Client: A phenylalanine on one helix of my target, a MarR family DNA-binding transcriptional regulator from Actinomycetes, faces my 84-residue minibinder. What surrounds it?

The target: MTDTPEDALVDALVQTSFVVTGVLTRVAAERDLSLTQLRMLGVLRDRRPRMAQLAALLGLDKSTVSGLIERAERRGLVRRVPSADDARAVEVEATADGLALARDGAEQVGRALQPLLSTVDGTGRAALTRELERMLSAH

The starting binder: VSRAERRRRIRELYRLQPKFYDALDETGDVLAAVDALRGSDYPEFVRALRAAIAEARAAGGSHREQIVAANDFQMDAFKRELRR

Co-folded model of the target and the binder:
């Protein structure tokens, strides 16, 4: 009886985040990716951001993002392309190989999370999804 | 161990996780990454993590295998603190 409902929720979110991060890190390492590279490929699945937008989405500074892009480009996973709106601006997109690796990674993440998710029945998972989406929309 | 101490340990594991992987990205070396955790509020965990990485290296583990060993060790420590 020492935990408040709010404290318990914060603890659950933090603990869930730790488990999810560990899964993502293992999946990335098995594919010779850093966690940050895996996150970048996830962002690039459905968008072609400018460098500054990508840095903001990943919570990284510009020099860190530049190095991240260079390493991924050497592997043929991403490419830099000129912006249609401003030829001096650079956008980043995933290549076909980058997208394939992201899909394979996402499949493996889903498989690795099954033990965690299977503790919650289908009704509970649907409700959890709704609440998490509500929270993330307001963020 | 008390509930308060267990909560403190869980919080420190959570705090150390991103710090370790940021250091790994920066240095490219798994032992250097764990050494960047020096001064933590959970020094016995950091020492044990370092030992797990050193064991993987001594067994001929690749860079990838050392990362996996470090990650698995952190996950196992976290599960233990949850009283699984």
């Amino acid at each position: 009886m020492t935990d408040t409902p709010e404290d318990a929720l914060v603890d659950a979110l933090v603990q869930t985040s730790f488990v999810v991060t560990g899964v993502l890190t293992r999946v990335a390492a098995e594919r010779d990716l850093s966690l940050t590279q895996l996150r970048m490929l996830g962002v690039l699945r459905d968008r072609r951001p400018r460098m500054a937008q990508l840095a903001a989405l990943l919570g990284l500074d510009k020099s860190t993002v530049s190095g991240l892009i260079e390493r991924a480009e050497r592997r043929g996973l991403v490419r830099r392309v000129p912006s249609a709106d401003d030829a001096r601006a650079v956008e980043v997109e995933a290549t076909a190989d980058g997208l394939a690796l992201a899909r394979d990674g996402a499949e493996q993440v889903g498989r690795a999370l099954q033990p965690l998710l299977s503790t919650v029945d289908g009704t509970g998972r649907a409700a959890l999804t709704r609440e998490l989406e509500r929270m993330l929309s307001a963020h | 161990v008390s509930r308060a101490e267990r909560r403190r340990r869980i919080r420190e594991l959570y705090r150390l996780q991103p710090k370790f992987y940021d250091a790994l990205d920066e240095t490219g070396d798994v032992l250097a990454a764990v050494d960047a955790l020096r001064g933590s509020d959970y020094p016995e965990f950091v020492r044990a993590l370092r030992a797990a990485i050193a064991e993987a290296r001594a067994a001929g583990g690749s860079h990838r295998e050392q990362i996996v060993a470090a990650n698995d060790f952190q996950m196992d420590a976290f599960k233990r603190e949850l009283r699984r």

Consultant: That is the target's F18, met by L13, Y14 and Q17 from binder helix 1 and by M75 and F78 from helix 4. Every structure and every effect on binding here is computed rather than measured.

Client: What does the first step, Q17→Y/D72→E/M75→E, do?

Consultant: Predicted binding is far weaker, so the start remains the current lead. Originally, binder Q17 hydrogen-bonds to the backbone of target F18, D72 forms a salt bridge with target R26, and M75 lies against target F18, V19 and G22. The variant cannot be placed reliably. A charge on that nonpolar patch may be costly, but the three mutations aren't separated.

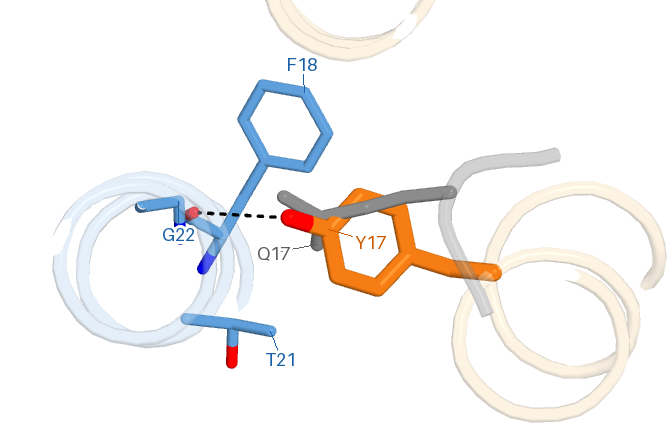
Q17→Y near target F18, T21 and G22, with the old side chain gray, the new one orange and target residues blue. The close-ups each come from a single predicted structure, whose polar contacts are dashed; the text counts only contacts that most of the models share.

Client: And D72→E alone, on helix 4?

Consultant: It is predicted to bind worse, and is dropped. Glutamate keeps the charge that pairs with target R26, so its extra length may be the problem, though there is no dependable structure to check.

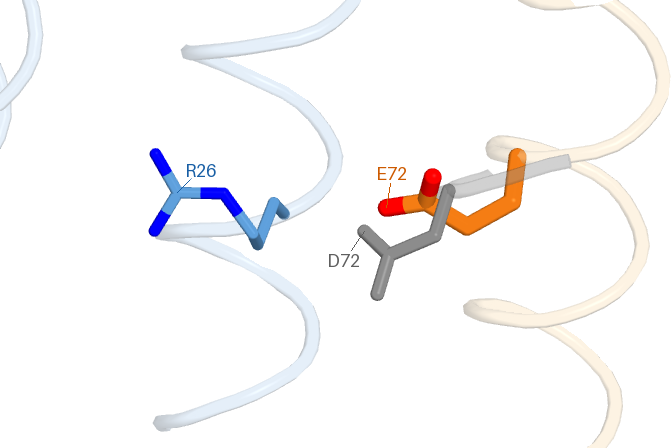
D72→E beside target R26.

Client: How about D25→E/R64→Y/I67→V, across both helices?

Consultant: This is expected to be a stronger binder and becomes the current lead. Where D25 hydrogen-bonded to target T36, E25 rests against it, bonds to S34 and forms a salt bridge with R71. Binder Y64 keeps target A29 and exchanges E30 for the D32–S34 loop, hydrogen-bonding to its backbone. V67 still meets target A29, while binder L13 loses its packing on F18. No single mutation can take the credit.

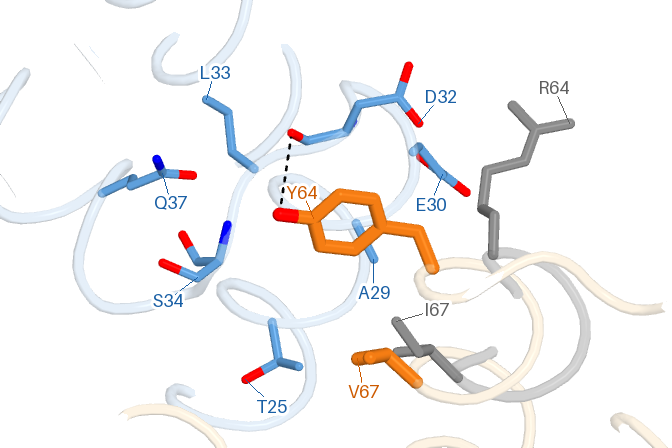
R64→Y/I67→V with target A29, E30, D32, L33 and S34.

Client: What comes of R7→E/Y21→W/E25→K, all on helix 1?

Consultant: The calculation strongly disfavors it. In the current lead, R7 grazes target D3, Y21 leans on T25, and E25 pairs with R71. Lysine could be repelled by that arginine, but this is inference, since the variant has no trustworthy placement.

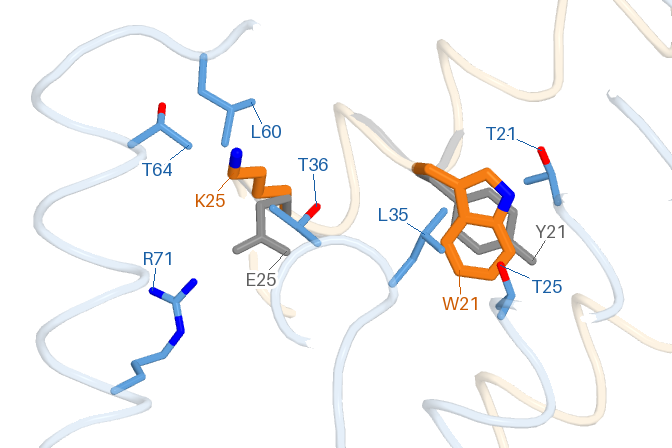
E25→K/Y21→W laid onto the earlier design's pose, near target T25, T36 and R71.

Client: And Y14→V, on the same helix?

Consultant: Predicted binding is stronger, so V14 is carried forward. Both side chains touch the target's V14 and F18; a compact aliphatic group may simply fit there more easily than a ring. Binder E25 also moves its hydrogen bond from target S34 to T36.

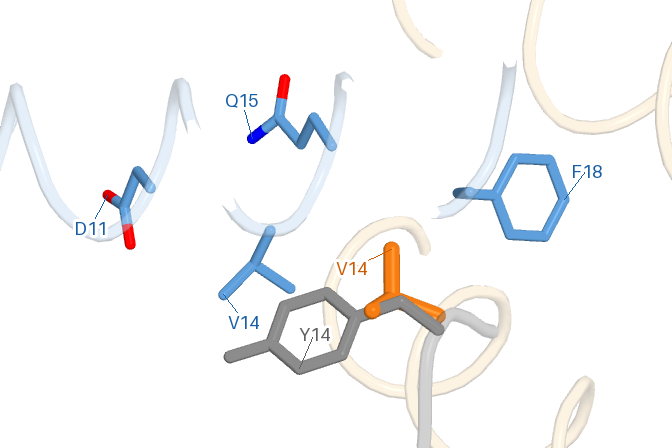
Y14→V with target D11, V14, Q15 and F18.

Client: What about L13→F/V14→M/M75→V?

Consultant: By the model, it is much less likely to bind. Binder F13 gains packing on target F18 and M14 keeps valine's partners, but V75 loses target V19 and only brushes F18 and G22. Hydrogen bonds to target T36 and S34 also disappear. Losing methionine's reach at 75 is a plausible cause, though not an isolated one.

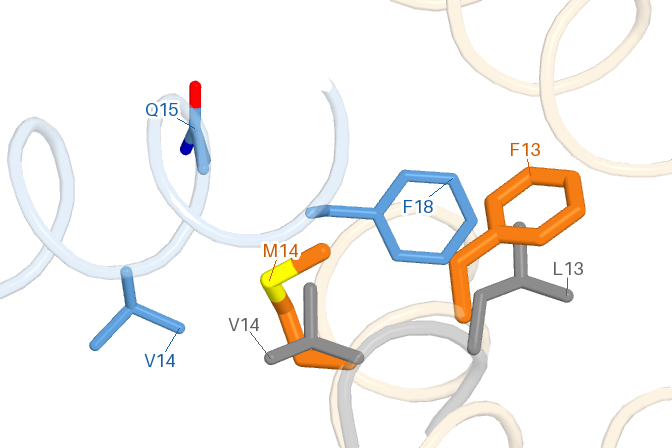
V14→M/L13→F against target V14, Q15 and F18.

Client: How does R7→K fare, early in helix 1?

Consultant: Predicted binding is about the same, so R7 stays. Arginine touches target M1, whereas lysine forms a salt bridge with D3. That terminal loop may be too mobile for either contact to matter much.

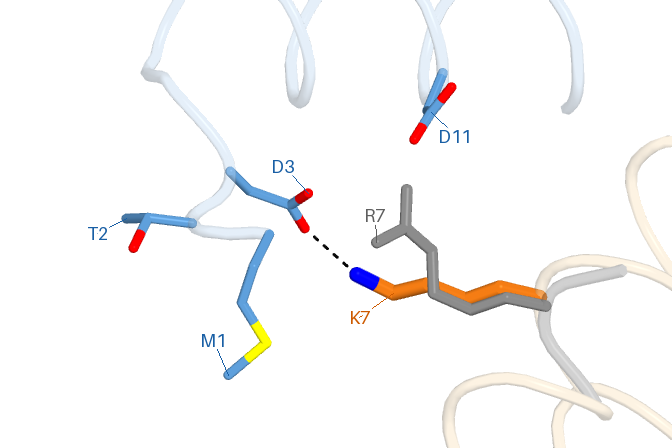
R7→K near target M1, T2, D3 and D11.

Client: And L13→I/V14→W/E25→T?

Consultant: That is expected to be a far weaker binder. I13 meets target F18, and W14 still contacts target V14 and F18. Binder T25, however, hardly reaches target T36 and loses both the hydrogen bond there and the R71 salt bridge. The missing acid, the bulky tryptophan or both could be responsible.

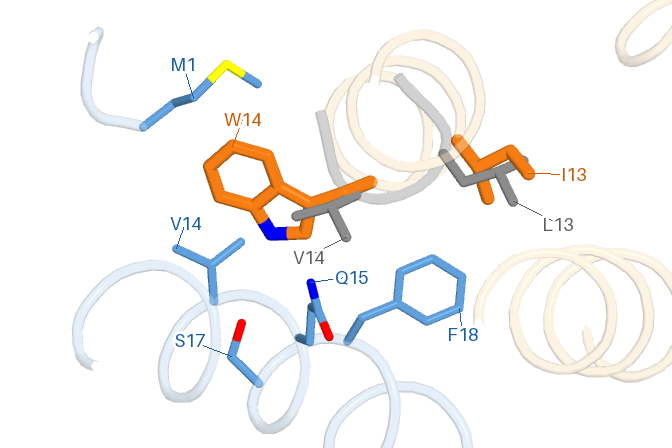
V14→W/L13→I beside target V14, Q15, S17 and F18.

Client: What does Y64→D do on helix 4?

Consultant: The calculation has no real preference, and Y64 stays. Aspartate keeps target A29 but gives up the loop contacts and sits near the like-charged D32, while binder E25 regains its bond to target S34. The tyrosine's contacts apparently add less than they suggest.

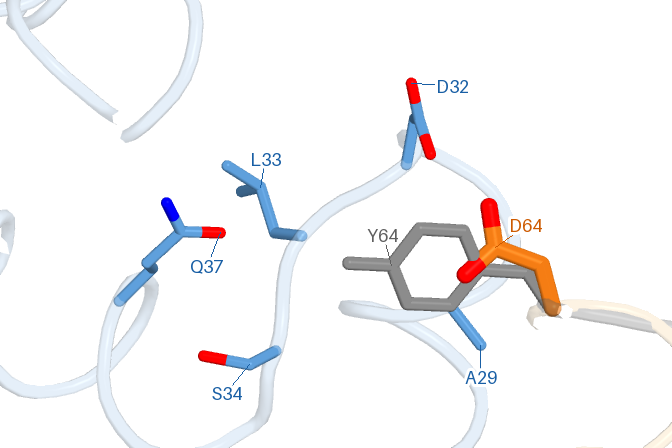
Y64→D with target A29, D32, L33 and S34.

Client: And E25→I by itself?

Consultant: It is predicted to bind far worse. Isoleucine touches target T36 but can neither hydrogen-bond to it nor pair with R71. This polar patch seems to need more than nonpolar contact.

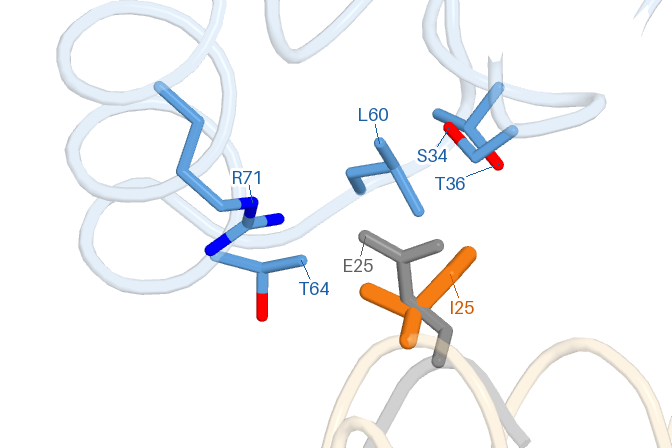
E25→I near target S34, T36 and R71.

Client: What happens with Y21→L, on helix 1?

Consultant: The calculation favors it, and it joins the current lead. Tyrosine rests on target T25, while leucine only skims T21, T25 and L35. The contacts don't explain the gain, though relief of crowding is possible.

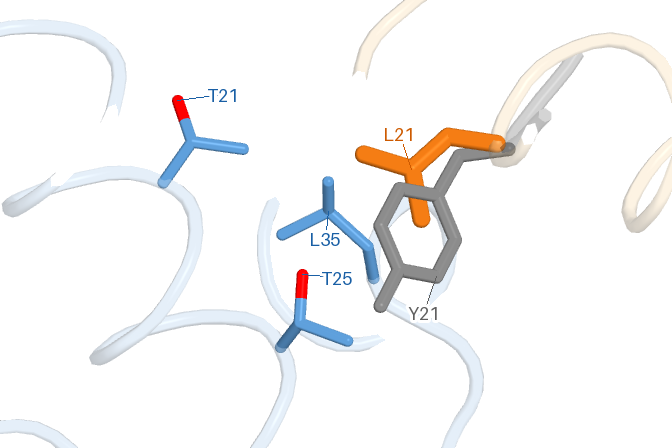
Y21→L among target T21, T25 and L35.

Client: What if Y64→R restores the starting residue?

Consultant: It is expected to bind about equally well, so Y64 is kept. Arginine replaces tyrosine's contacts with packing on target E30 and a salt bridge to D32, and binder E25 picks up target S34. Position 64 appears to accept very different chemistries.

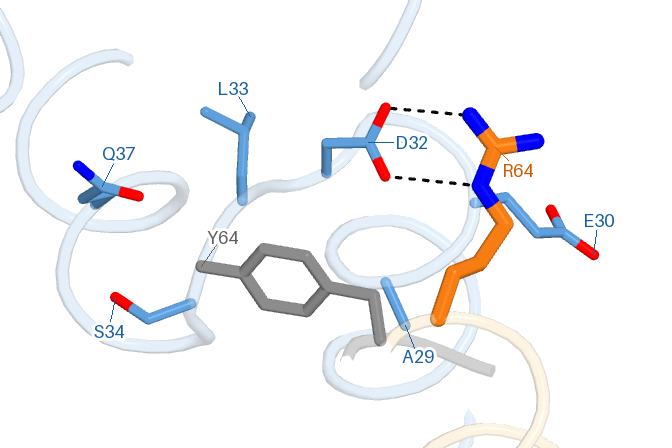
Y64→R with target A29, E30, D32 and S34.

Client: And F78→A, on helix 4?

Consultant: Predicted binding is much weaker. The binder's ring spans target Q15, F18 and V19, but alanine reaches only F18. The binder shifts, losing other contacts with target Q15 and D11 and bringing its own D22 near target D61. Fresh contacts with target V14 and L35 don't compensate, which suggests the ring anchors the arrangement.

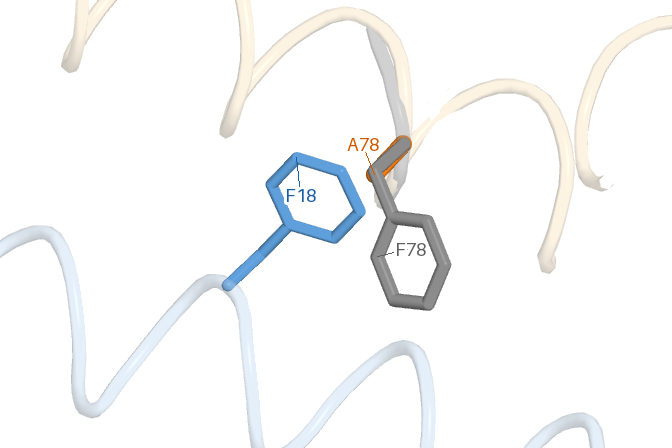
F78→A at target F18, with the old binder laid onto the new pose.

Client: Where does E25→D leave things?

Consultant: It is about as likely to bind, by the model, and E25 remains. Either acid hydrogen-bonds to target T36. Set beside the isoleucine result, this suggests that the carboxylate matters more than the chain length.

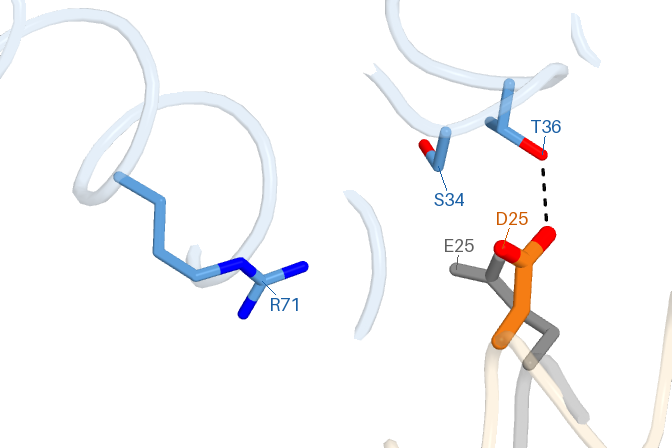
E25→D beside target S34, T36 and R71.

Client: How about Q74→W, on helix 4?

Consultant: Predicted binding hardly moves, so Q74 stays. Tryptophan lies against target F18, which glutamine only grazes. Perhaps that ring is already covered well enough.

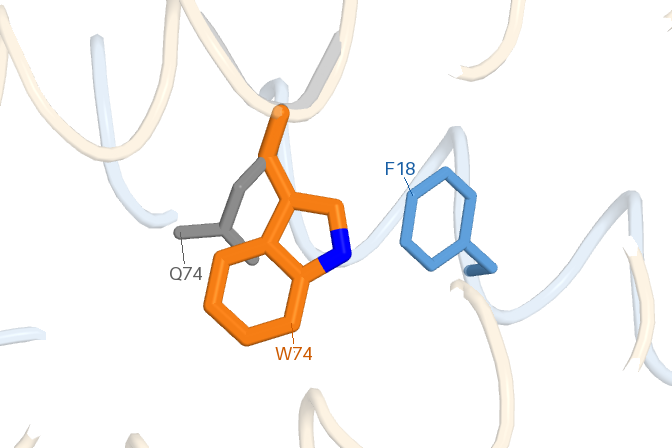
Q74→W next to target F18.

Client: And R11→W, on helix 1?

Consultant: The calculation rates it about level, and R11 is retained. The salt bridge to target D11 becomes a hydrogen bond, with added packing on target V14. Binder R7 takes over the pairing with D11, while binder V14 loses target Q15, so gains and losses may cancel.

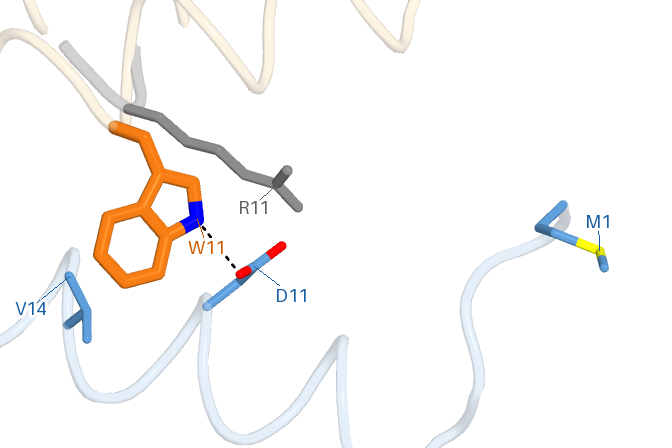
R11→W near target M1, D11 and V14.

Client: What does Q17→T do, further along that helix?

Consultant: It is expected to be a much weaker binder. Threonine still touches target F18 but loses the hydrogen bond to its backbone and the contact with T21; binder V14 also parts from target Q15. Threonine is polar too, but probably too short to stand in for glutamine.

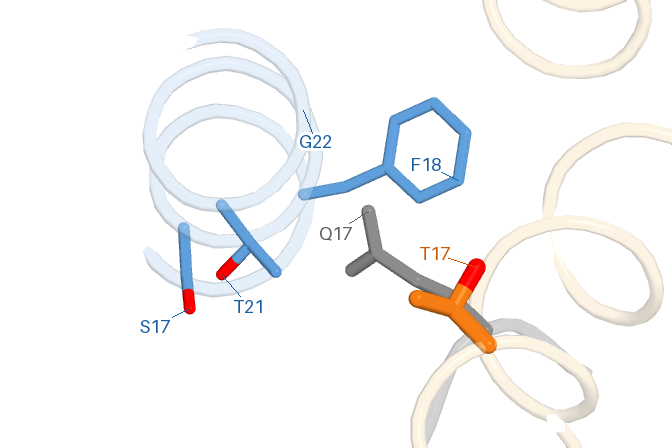
Q17→T with target S17, F18, T21 and G22.

Client: And the binder's V14→L?

Consultant: It is predicted to bind much the same, so valine stays. Leucine meets the same target residues, V14, Q15 and F18, although binder I10 loses Q15 and R11 loses its bridge to D11. There seems to be room for a slightly larger aliphatic group.

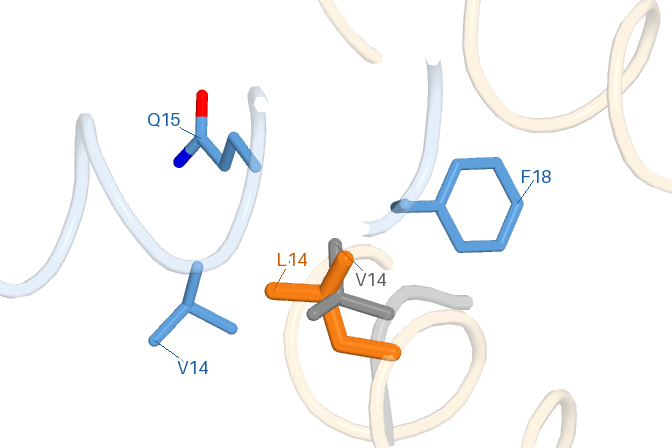
V14→L against target V14, Q15 and F18.

Client: Which design ranks highest overall?

Consultant: The current lead, carrying Y14→V/Y21→L/D25→E/R64→Y/I67→V. It is predicted to bind far better than the start, with a confidently modelled interface.

Its sequence: VSRAERRRRIRELVRLQPKFLDALEETGDVLAAVDALRGSDYPEFVRALRAAIAEARAAGGSHYEQVVAANDFQMDAFKRELRR

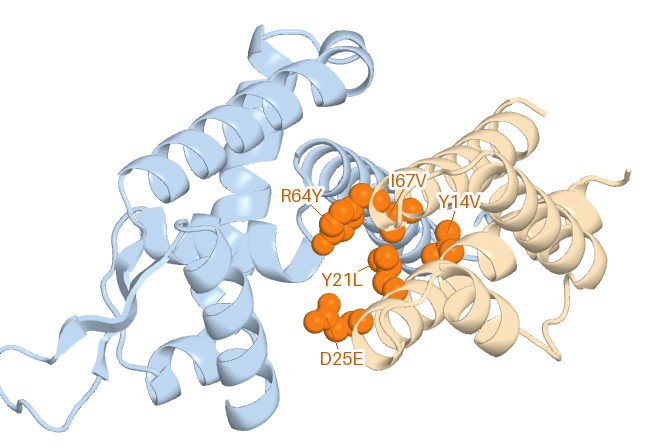
The whole final complex, with the target pale blue, the binder pale orange and side chains that differ from the start as orange spheres.

Client: So what does this target want from a binder?

Consultant: The predictions favor nonpolar cover around target F18 and V19, flanked by polar groups of suitable reach. Single mutations support a large hydrophobic group such as phenylalanine at binder position 78, glutamine at 17 for the backbone of target F18, aspartate at 72 for target R26, and either acid at 25 near target T36 and R71. They also favor valine or leucine at 14 and leucine at 21 over tyrosine.

Binder M75 looks useful and V67 may help, but both change only alongside other mutations. Binder N71 bonds to the backbone of target G22 and is never varied. Positions 7, 11, 64 and 74 tolerate the single substitutions tried, with no predicted reward for extra contacts. What the calculation disfavors is cutting back the binder's F78 or Q17, lengthening D72, or trading the acid at 25 for a nonpolar side chain.